# Replacements in a minibinder against a carbonic anhydrase

The target was a carbonic anhydrase from Gammaproteobacteria.

Target sequence: MGLAAIDKNSTNSDKLLGRGATDHLPSKTLPRSGTPEKRVVIVTCMDTRINPYRIFNLREGEVHILRNAGGILTDDVIRSLLISQKLLNTNEILVVQHTKCGMVTFNDEELAKEIEAETTIRPSFEFGSFTDVYENVADSIVRLRKEKFLWRTTSVRGFVYDVDSDKLKEVEVTD

Starting minibinder: QENLSPEARELLRRVIEPSKNSSIFPGVPVDVNFEELKQRGGYKYAIFELELTYTPEELERVLQ

Backbone model:
């Protein structure tokens, strides 16, 4: 089992005096393909406080990661999930949003008006603001489970990361 | 847990037994005595706080 969390017995004793190069061979080689070892895609917010590898105790090569403003399901996220499943053999999706997300601080219509005033052009896309991150994760789970393009999906899970406490909450919805 | 509705028990089961359908185990659920599902349009949902610090034994027990 190549679990990164279990490899806790590596010690600084591997870095012997004057001879470190030959005594530190890594226990895992670099990934040789773009296929994630865990067959997981994480869709999350671009917020700098979110480190998916640390939060989920993951190593390089284990997952695909998609990030945007809010960790929300835009058309491009659906496109990327489809590619990941069809061409790169993933079948699990994690949606990870967080507390104190900037997406709760504005209204789409008001922001669009501000941008139009600045640029003379109203954006043709929606921003996807929301008011309750837990509801937004729940809605995301429901949408993903109903997405016919993503029929290879065997698991959809949703989480809210608390940026202040470093705690994680899981959201689950009824069928 | 006789105080939980059948719906709430099913949601809790999905969170505590992820290894059958998921390769990710981020933590162990804590405070599982909640009684009320939140209502959202055509579905209900629940929120589970996870303990992220766990022993190698707890991790090994979950992994197959």
């Amino acid at each position: 089992m190549g679990l990164a969390a279990i490899d806790k017995n590596s010690t600084n004793s591997d870095k012997l005096l004057g001879r470190g190069a030959t005594d530190h061979l890594p226990s895992k080689t670099l990934p040789r393909s773009g296929t994630p070892e865990k067959r997981v895609v994480i869709v999350t917010c671009m917020d700098t406080r979110i480190n998916p590898y640390r939060i989920f105790n993951l190593r390089e090569g284990e997952v695909h990661i998609l990030r945007n403003a809010g960790g929300i399901l835009t058309d491009d996220v659906i496109r990327s999930l489809l590619i990941s499943q069809k061409l790169l053999n993933t079948n699990e999706i994690l949606v990870v949003q967080h507390t104190k997300c900037g997406m709760v601080t504005f209204n789409d219509e008001e922001l669009a008006k501000e941008i139009e005033a600045e640029t003379t052009i109203r954006p043709s896309f929606e921003f996807g603001s929301f008011t309750d991150v837990y509801e937004n994760v729940a809605d995301s789970i429901v949408r993903l489970r109903k997405e016919k393009f993503l029929w290879r999906t065997t698991s959809v899970r949703g989480f809210v990361y608390d940026v202040d406490s470093d705690k994680l909450k899981e959201v689950e919805v009824t069928d | 847990q006789e105080n939980l509705s059948p719906e709430a028990r099913e949601l809790l089961r999905r969170v505590i037994e992820p290894s059958k359908n998921s390769s990710i185990f981020p933590g162990v659920p804590v405070d599982v005595n909640f009684e009320e599902l939140k209502q959202r349009g055509g579905y209900k949902y629940a929120i589970f706080e996870l303990e992220l610090t766990y022993t190698p034994e707890e991790l090994e027990r979950v992994l197959q």

Every structure and every verdict on binding below was computed, not measured.

## Variant 1: N21->D, A46->K, I47->V, Y54->W

In the binder's second strand, A46 paired backbones with target E172, and I47 rested against target Y134 and K169. N21 grazed target E92, T154 and S155, while Y54 had no stable partner.

The set was predicted to be strongly deleterious. It yielded no reliable pose, so no single replacement could be blamed, and the starting design remained the incumbent.

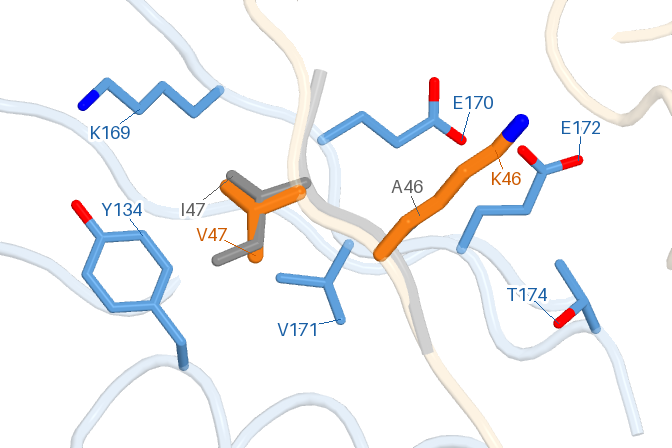
I47->V and A46->K near target Y134, K169 and E172, with old side chains gray, new ones orange and target residues blue. Each close-up shows one of several predicted models, with close polar atoms joined by dashes; the text goes by what most predictions agree on, which may be fewer bonds.

## Variant 2: Y43->L

Y43, in the second strand, lay against target A138, D139, V142 and V173, and hydrogen-bonded to the side chain and backbone of D139.

Leucine here was predicted to be highly deleterious, and the complex could not be modelled with confidence. Tyrosine probably suited this partly greasy, partly acidic site by combining a broad ring with a hydroxyl, and leucine offered neither.

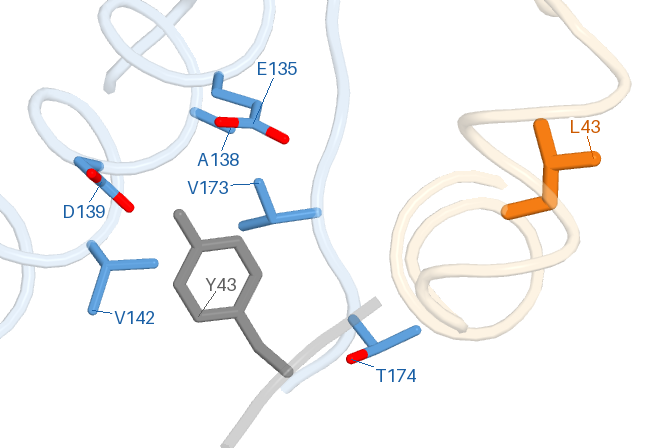
Y43->L laid onto the incumbent's pose, near target A138, D139, V142 and V173.

## Variant 3: L11->M, A46->I, L50->M, P56->Q

L11, in the first helix, touched target E172, V173 and T174. In the second strand, A46 paired with target E172, while L50 paired with target L168 and nestled against it, F159 and E170. P56 made no lasting contact.

The prediction was again strongly deleterious, without a trustworthy pose. Disturbance of the paired strand was a possible cause, though nothing isolated it.

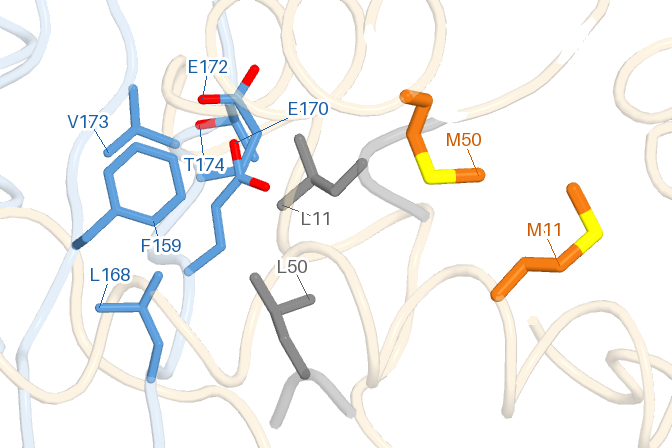
L50->M and L11->M laid onto the incumbent's pose, near target F159, L168, E172 and V173.

## Variant 4: R40->K

R40, in the first strand, leaned on target E135 and formed salt bridges with E135 and D139.

This replacement was predicted to be beneficial, and the variant became the incumbent. K40 still touched target E135 and bridged to D139. Elsewhere, binder F25 gained contact with target F56 and F159, and binder E35 with target K169. Lysine may have let the binder settle better while keeping a positive charge beside the acidic helix.

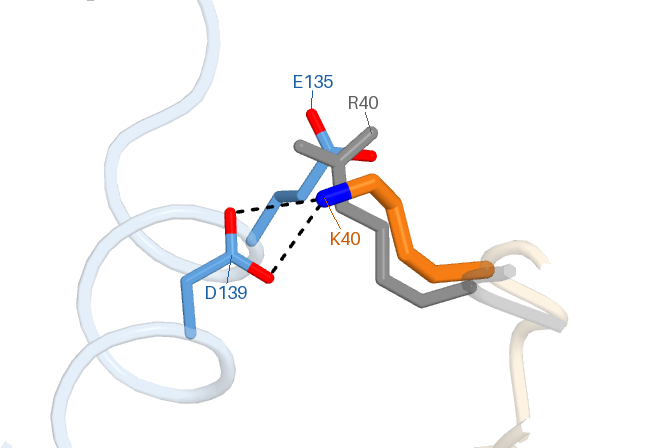
R40->K beside target E135 and D139.

## Variant 5: E58->Q

Binder E58, in the second helix, only brushed target N57.

Removing its charge was predicted to be neutral, and the incumbent stayed. Q58 brushed N57 in the same way, although binder S23 lost a backbone hydrogen bond to target E92. The charge apparently mattered little at this edge.

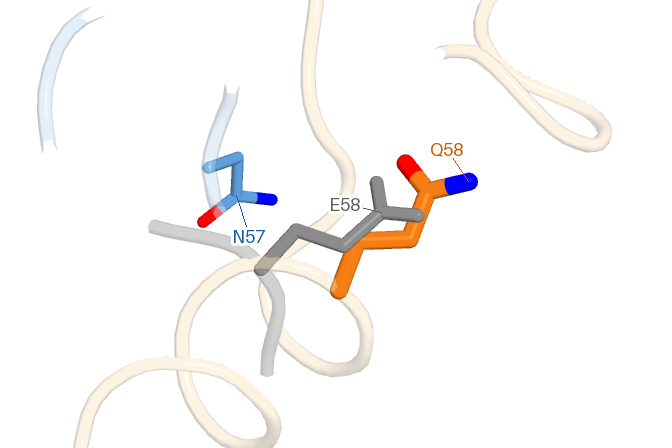
E58->Q beside target N57.

## Variant 6: L50->Y

L50 sat against target F159, L168 and E170, with its backbone paired to L168.

Tyrosine was predicted to be deleterious. Y50 hydrogen-bonded to target R157 and E170 and still touched E170, but lost the F159 and L168 contacts, backbone pairing included. Binder Y54 and R61 also let go of target N57. The new polar bonds seemingly could not repay the lost hydrophobic fit and strand pairing.

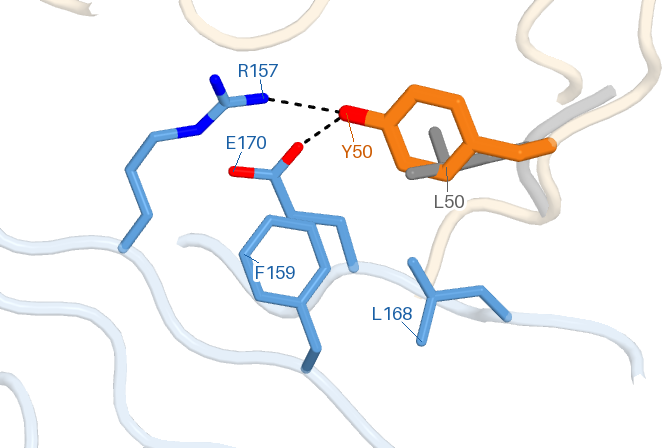
L50->Y among target R157, F159, L168 and E170.

## Variant 7: L11->M, K40->R

L11 lay on target E172, V173 and T174, while K40 touched target E135 and bridged to D139.

Together the replacements were predicted to be deleterious. M11 kept leucine's partners, and R40 regained the salt bridge to E135, so the contacts did not explain the decline. Undoing the favorable lysine of variant 4 was the likelier cause.

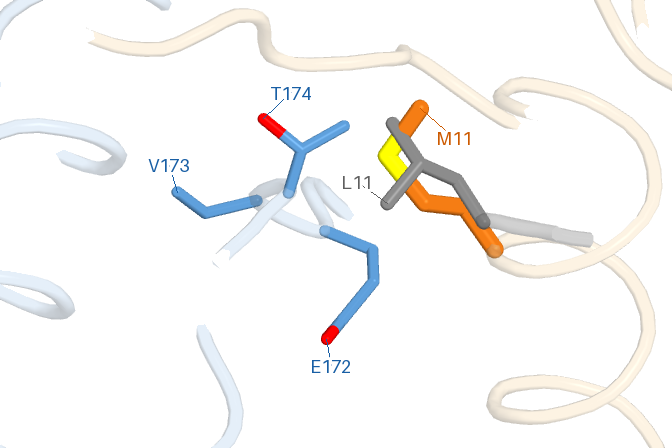
L11->M beside target E172, V173 and T174.

## Variant 8: K40->L, R61->Q

K40 bridged to target D139. R61, in the second helix, bridged to target E62, hydrogen-bonded to the backbone of target N57 and lay against the like-charged target R59.

A strongly deleterious prediction followed, with no dependable pose. Each replacement removed a positive charge facing a target acid, so either or both could have been responsible.

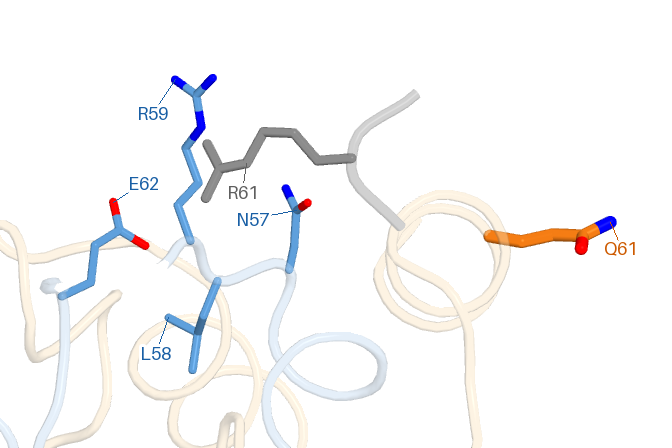
R61->Q laid onto the incumbent's pose, near target N57, L58, R59 and E62.

## Variant 9: P18->S, S19->N

Both positions were in the first helix, where P18 rested on target R157 and S19 hydrogen-bonded to it.

The pair was predicted to be beneficial and joined K40 in a new incumbent. S18 stayed against R157, while N19 hydrogen-bonded to both R157 and target E170. Binder S22 and S23 lost hydrogen bonds to target E92, and S23 also to target K38. The longer amide may have helped by linking oppositely charged target residues, or removing proline may have eased the helix.

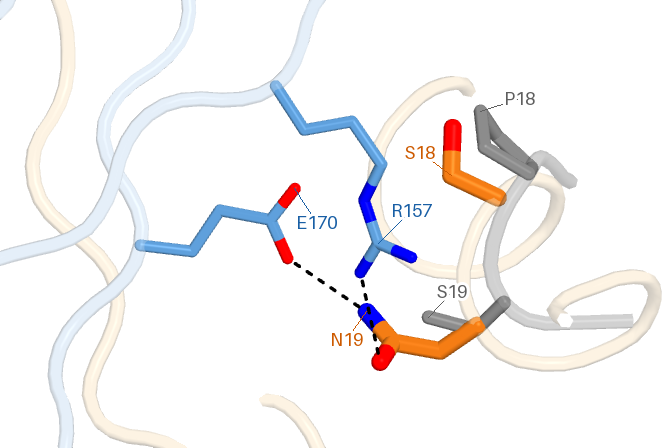
S19->N and P18->S beside target R157 and E170.

## Variant 10: N33->Y

N33, in the first strand, had no persistent contact with the target.

Nevertheless, tyrosine was predicted to be severely deleterious, leaving no credible pose. Lost contacts could not account for this; the bulky ring perhaps disturbed the binder's fold or its approach to the target.

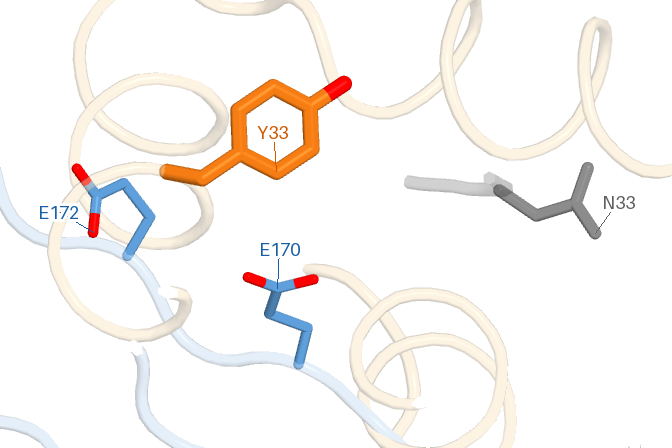
N33->Y laid onto the incumbent's pose, with target E170 and E172.

## Variant 11: R14->I, E17->R, Y43->M, Y54->F

R14, in the first helix, bridged to target E172 and D175 and hydrogen-bonded to the backbone of target V173, despite the nearby positive charge of target R145. Y43 occupied its site by target D139 and V142, Y54 touched target N57, and E17 had no regular partner.

This combination was predicted to be strongly deleterious, and its placement was uncertain. Losing Y43 fitted the result of variant 2, but the loss of R14's salt bridges could also have contributed.

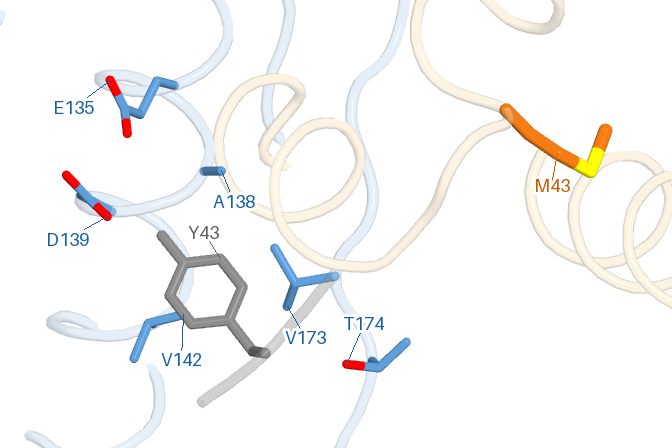
Y43->M laid onto the incumbent's pose, near target A138, D139, V142 and V173.

## Variant 12: E7->D, E58->Q

E7, in the first helix, skimmed target T174. Binder E58 had no steady partner in this incumbent.

The predicted effect was neutral, and neither replacement was kept. D7 settled against T174, Q58 remained free, and binder R61 gained contact with target R59. These peripheral adjustments appeared to count for little.

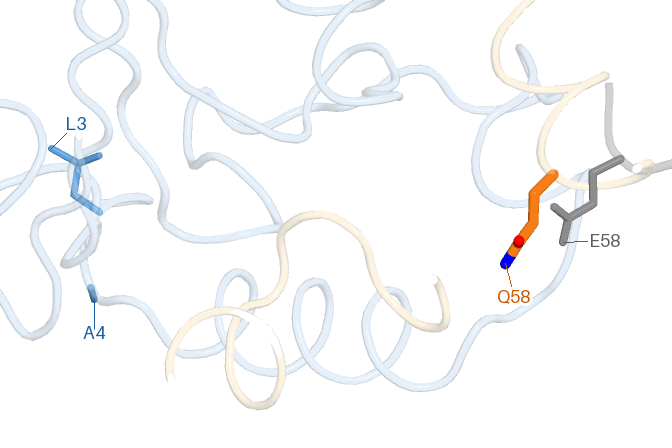
E58->Q with target L3 and A4.

## Variant 13: E35->D, Y54->F

E35, in the first strand, lay against target K169 and formed a salt bridge with it. Y54, in a loop, touched target N57.

This variant was also predicted to be neutral and was set aside. D35 kept the bridge without the close packing, and F54 still met N57. The acid's length and the ring's hydroxyl both seemed dispensable.

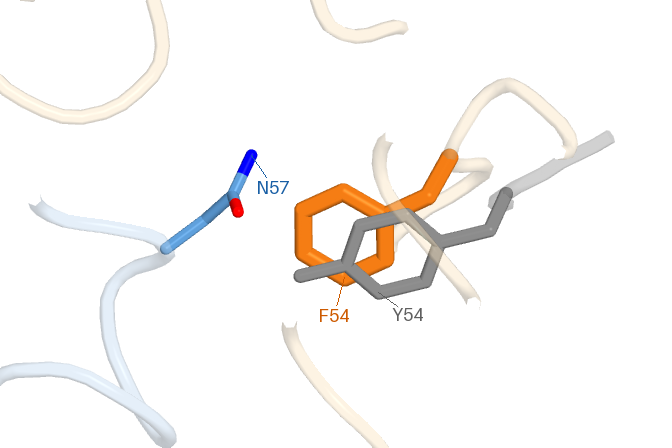
Y54->F beside target N57.

## Variant 14: E7->D

E7 made only glancing contact with target T174.

On its own, the shorter acid was predicted to be neutral, leaving the incumbent in place. D7 again rested on T174, suggesting that this contact alone added little.

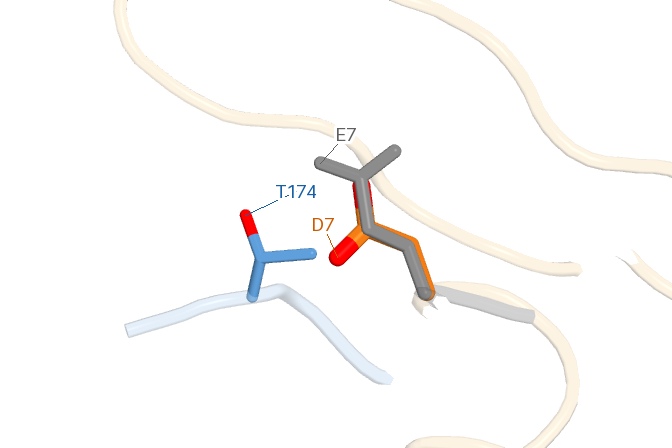
E7->D beside target T174.

## Variant 15: F25->L, K40->D, L50->A, E57->Q

F25, in a loop, lay on target F56 and L168. In this incumbent K40 bridged to target E135 and D139, and L50 touched target F159 and E170 while pairing with L168. Binder E57 had no stable contact.

The replacements were collectively predicted to be strongly deleterious. L25 merely grazed target F56 and R157, and D40 put a negative charge near target E135. A50 paired with and touched target L168 but no longer reached F159 or E170. Binder N19 and S22 lost hydrogen bonds to target E170 and R157, respectively. Charge repulsion and thinner hydrophobic packing were both plausible causes.

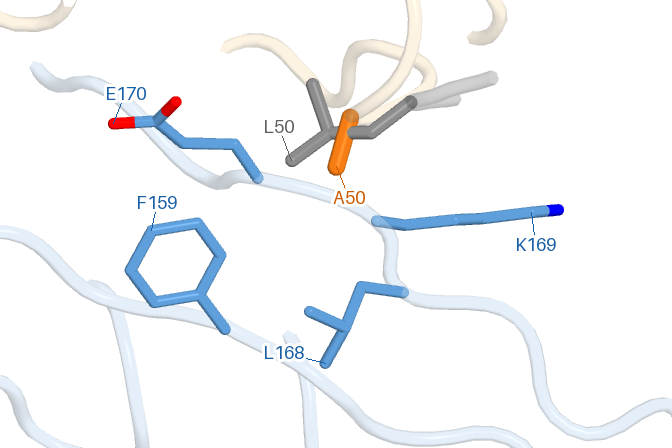
L50->A near target F159, L168, K169 and E170.

## Variant 16: E7->D, L11->M, P29->K, E58->Q

E7 skimmed target T174, and L11 lay on target E172, V173 and T174. Neither P29, in the first strand, nor E58 held a steady contact.

The combination was predicted to be beneficial and became the incumbent. D7 rested on T174, M11 kept leucine's partners, K29 stayed free, and the backbone of Q58 hydrogen-bonded to target N57. Binder K44 and R61 gained packing against target T174 and R59, respectively. Since E7->D and E58->Q had been neutral alone and together, the gain probably involved M11, K29 or their interplay with the others. The contacts did not settle which.

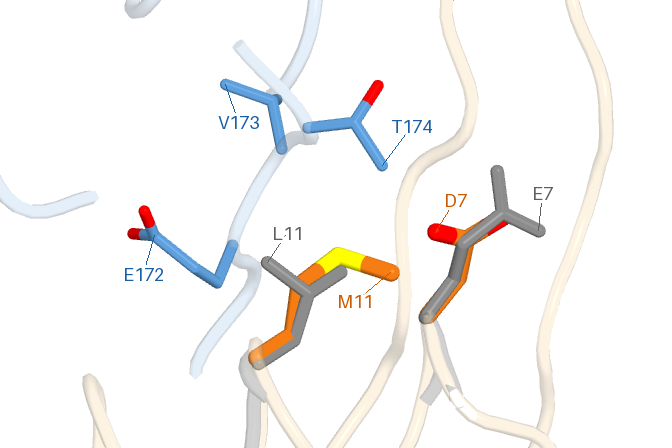
L11->M and E7->D beside target E172, V173 and T174.

## The final design

Variant 16 was the best overall, carrying E7->D, L11->M, P18->S, S19->N, P29->K, R40->K and E58->Q. Its interface was modelled with confidence, and it was predicted to bind far better than the start.

Final sequence: QENLSPDAREMLRRVIESNKNSSIFPGVKVDVNFEELKQKGGYKYAIFELELTYTPEQLERVLQ

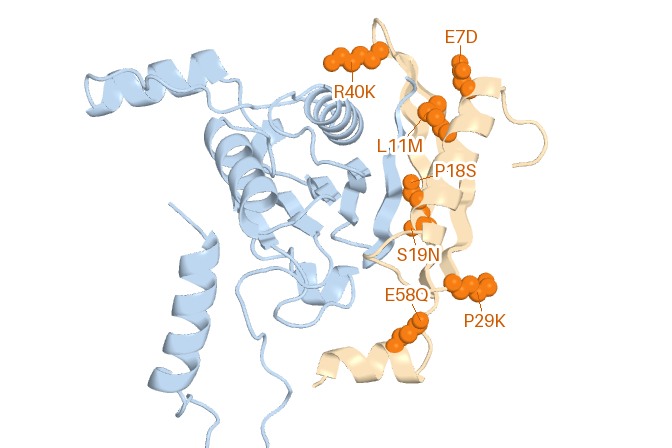
The final complex, with the target pale blue, the binder pale orange and side chains differing from the start as orange spheres.

## What the predictions favored

The modelled interface centered on a binder strand pairing through K44, A46, F48 and L50 with target T174, E172, E170 and L168. Along it, the predictions favored tyrosine at 43 for the target's D139 and V142 site, and leucine at 50 against target F159. Binder Y45 and I47 covered target Y134, while I24 and F25 covered target F56, although their individual contributions were not isolated.

Around this core, the favored designs matched the target's charges. Binder position 40 faced target E135 and D139 and did best as lysine. Binder R14 met target E172 and D175, binder R61 met target E62, and either acid at 35 reached target K169. Small polar S18 and N19 were favored as a pair beside target R157 and E170. Binder positions 7 and 58 tolerated conservative changes, and leucine or methionine fitted at 11.

The predictions argued against leucine at 43, tyrosine at 50 and tyrosine at 33, even though N33 had no steady target contact. Less directly, from combined replacements, they warned against removing the positive charges at 14, 40 or 61, shrinking F25 or L50, and making several changes in the paired strand at once.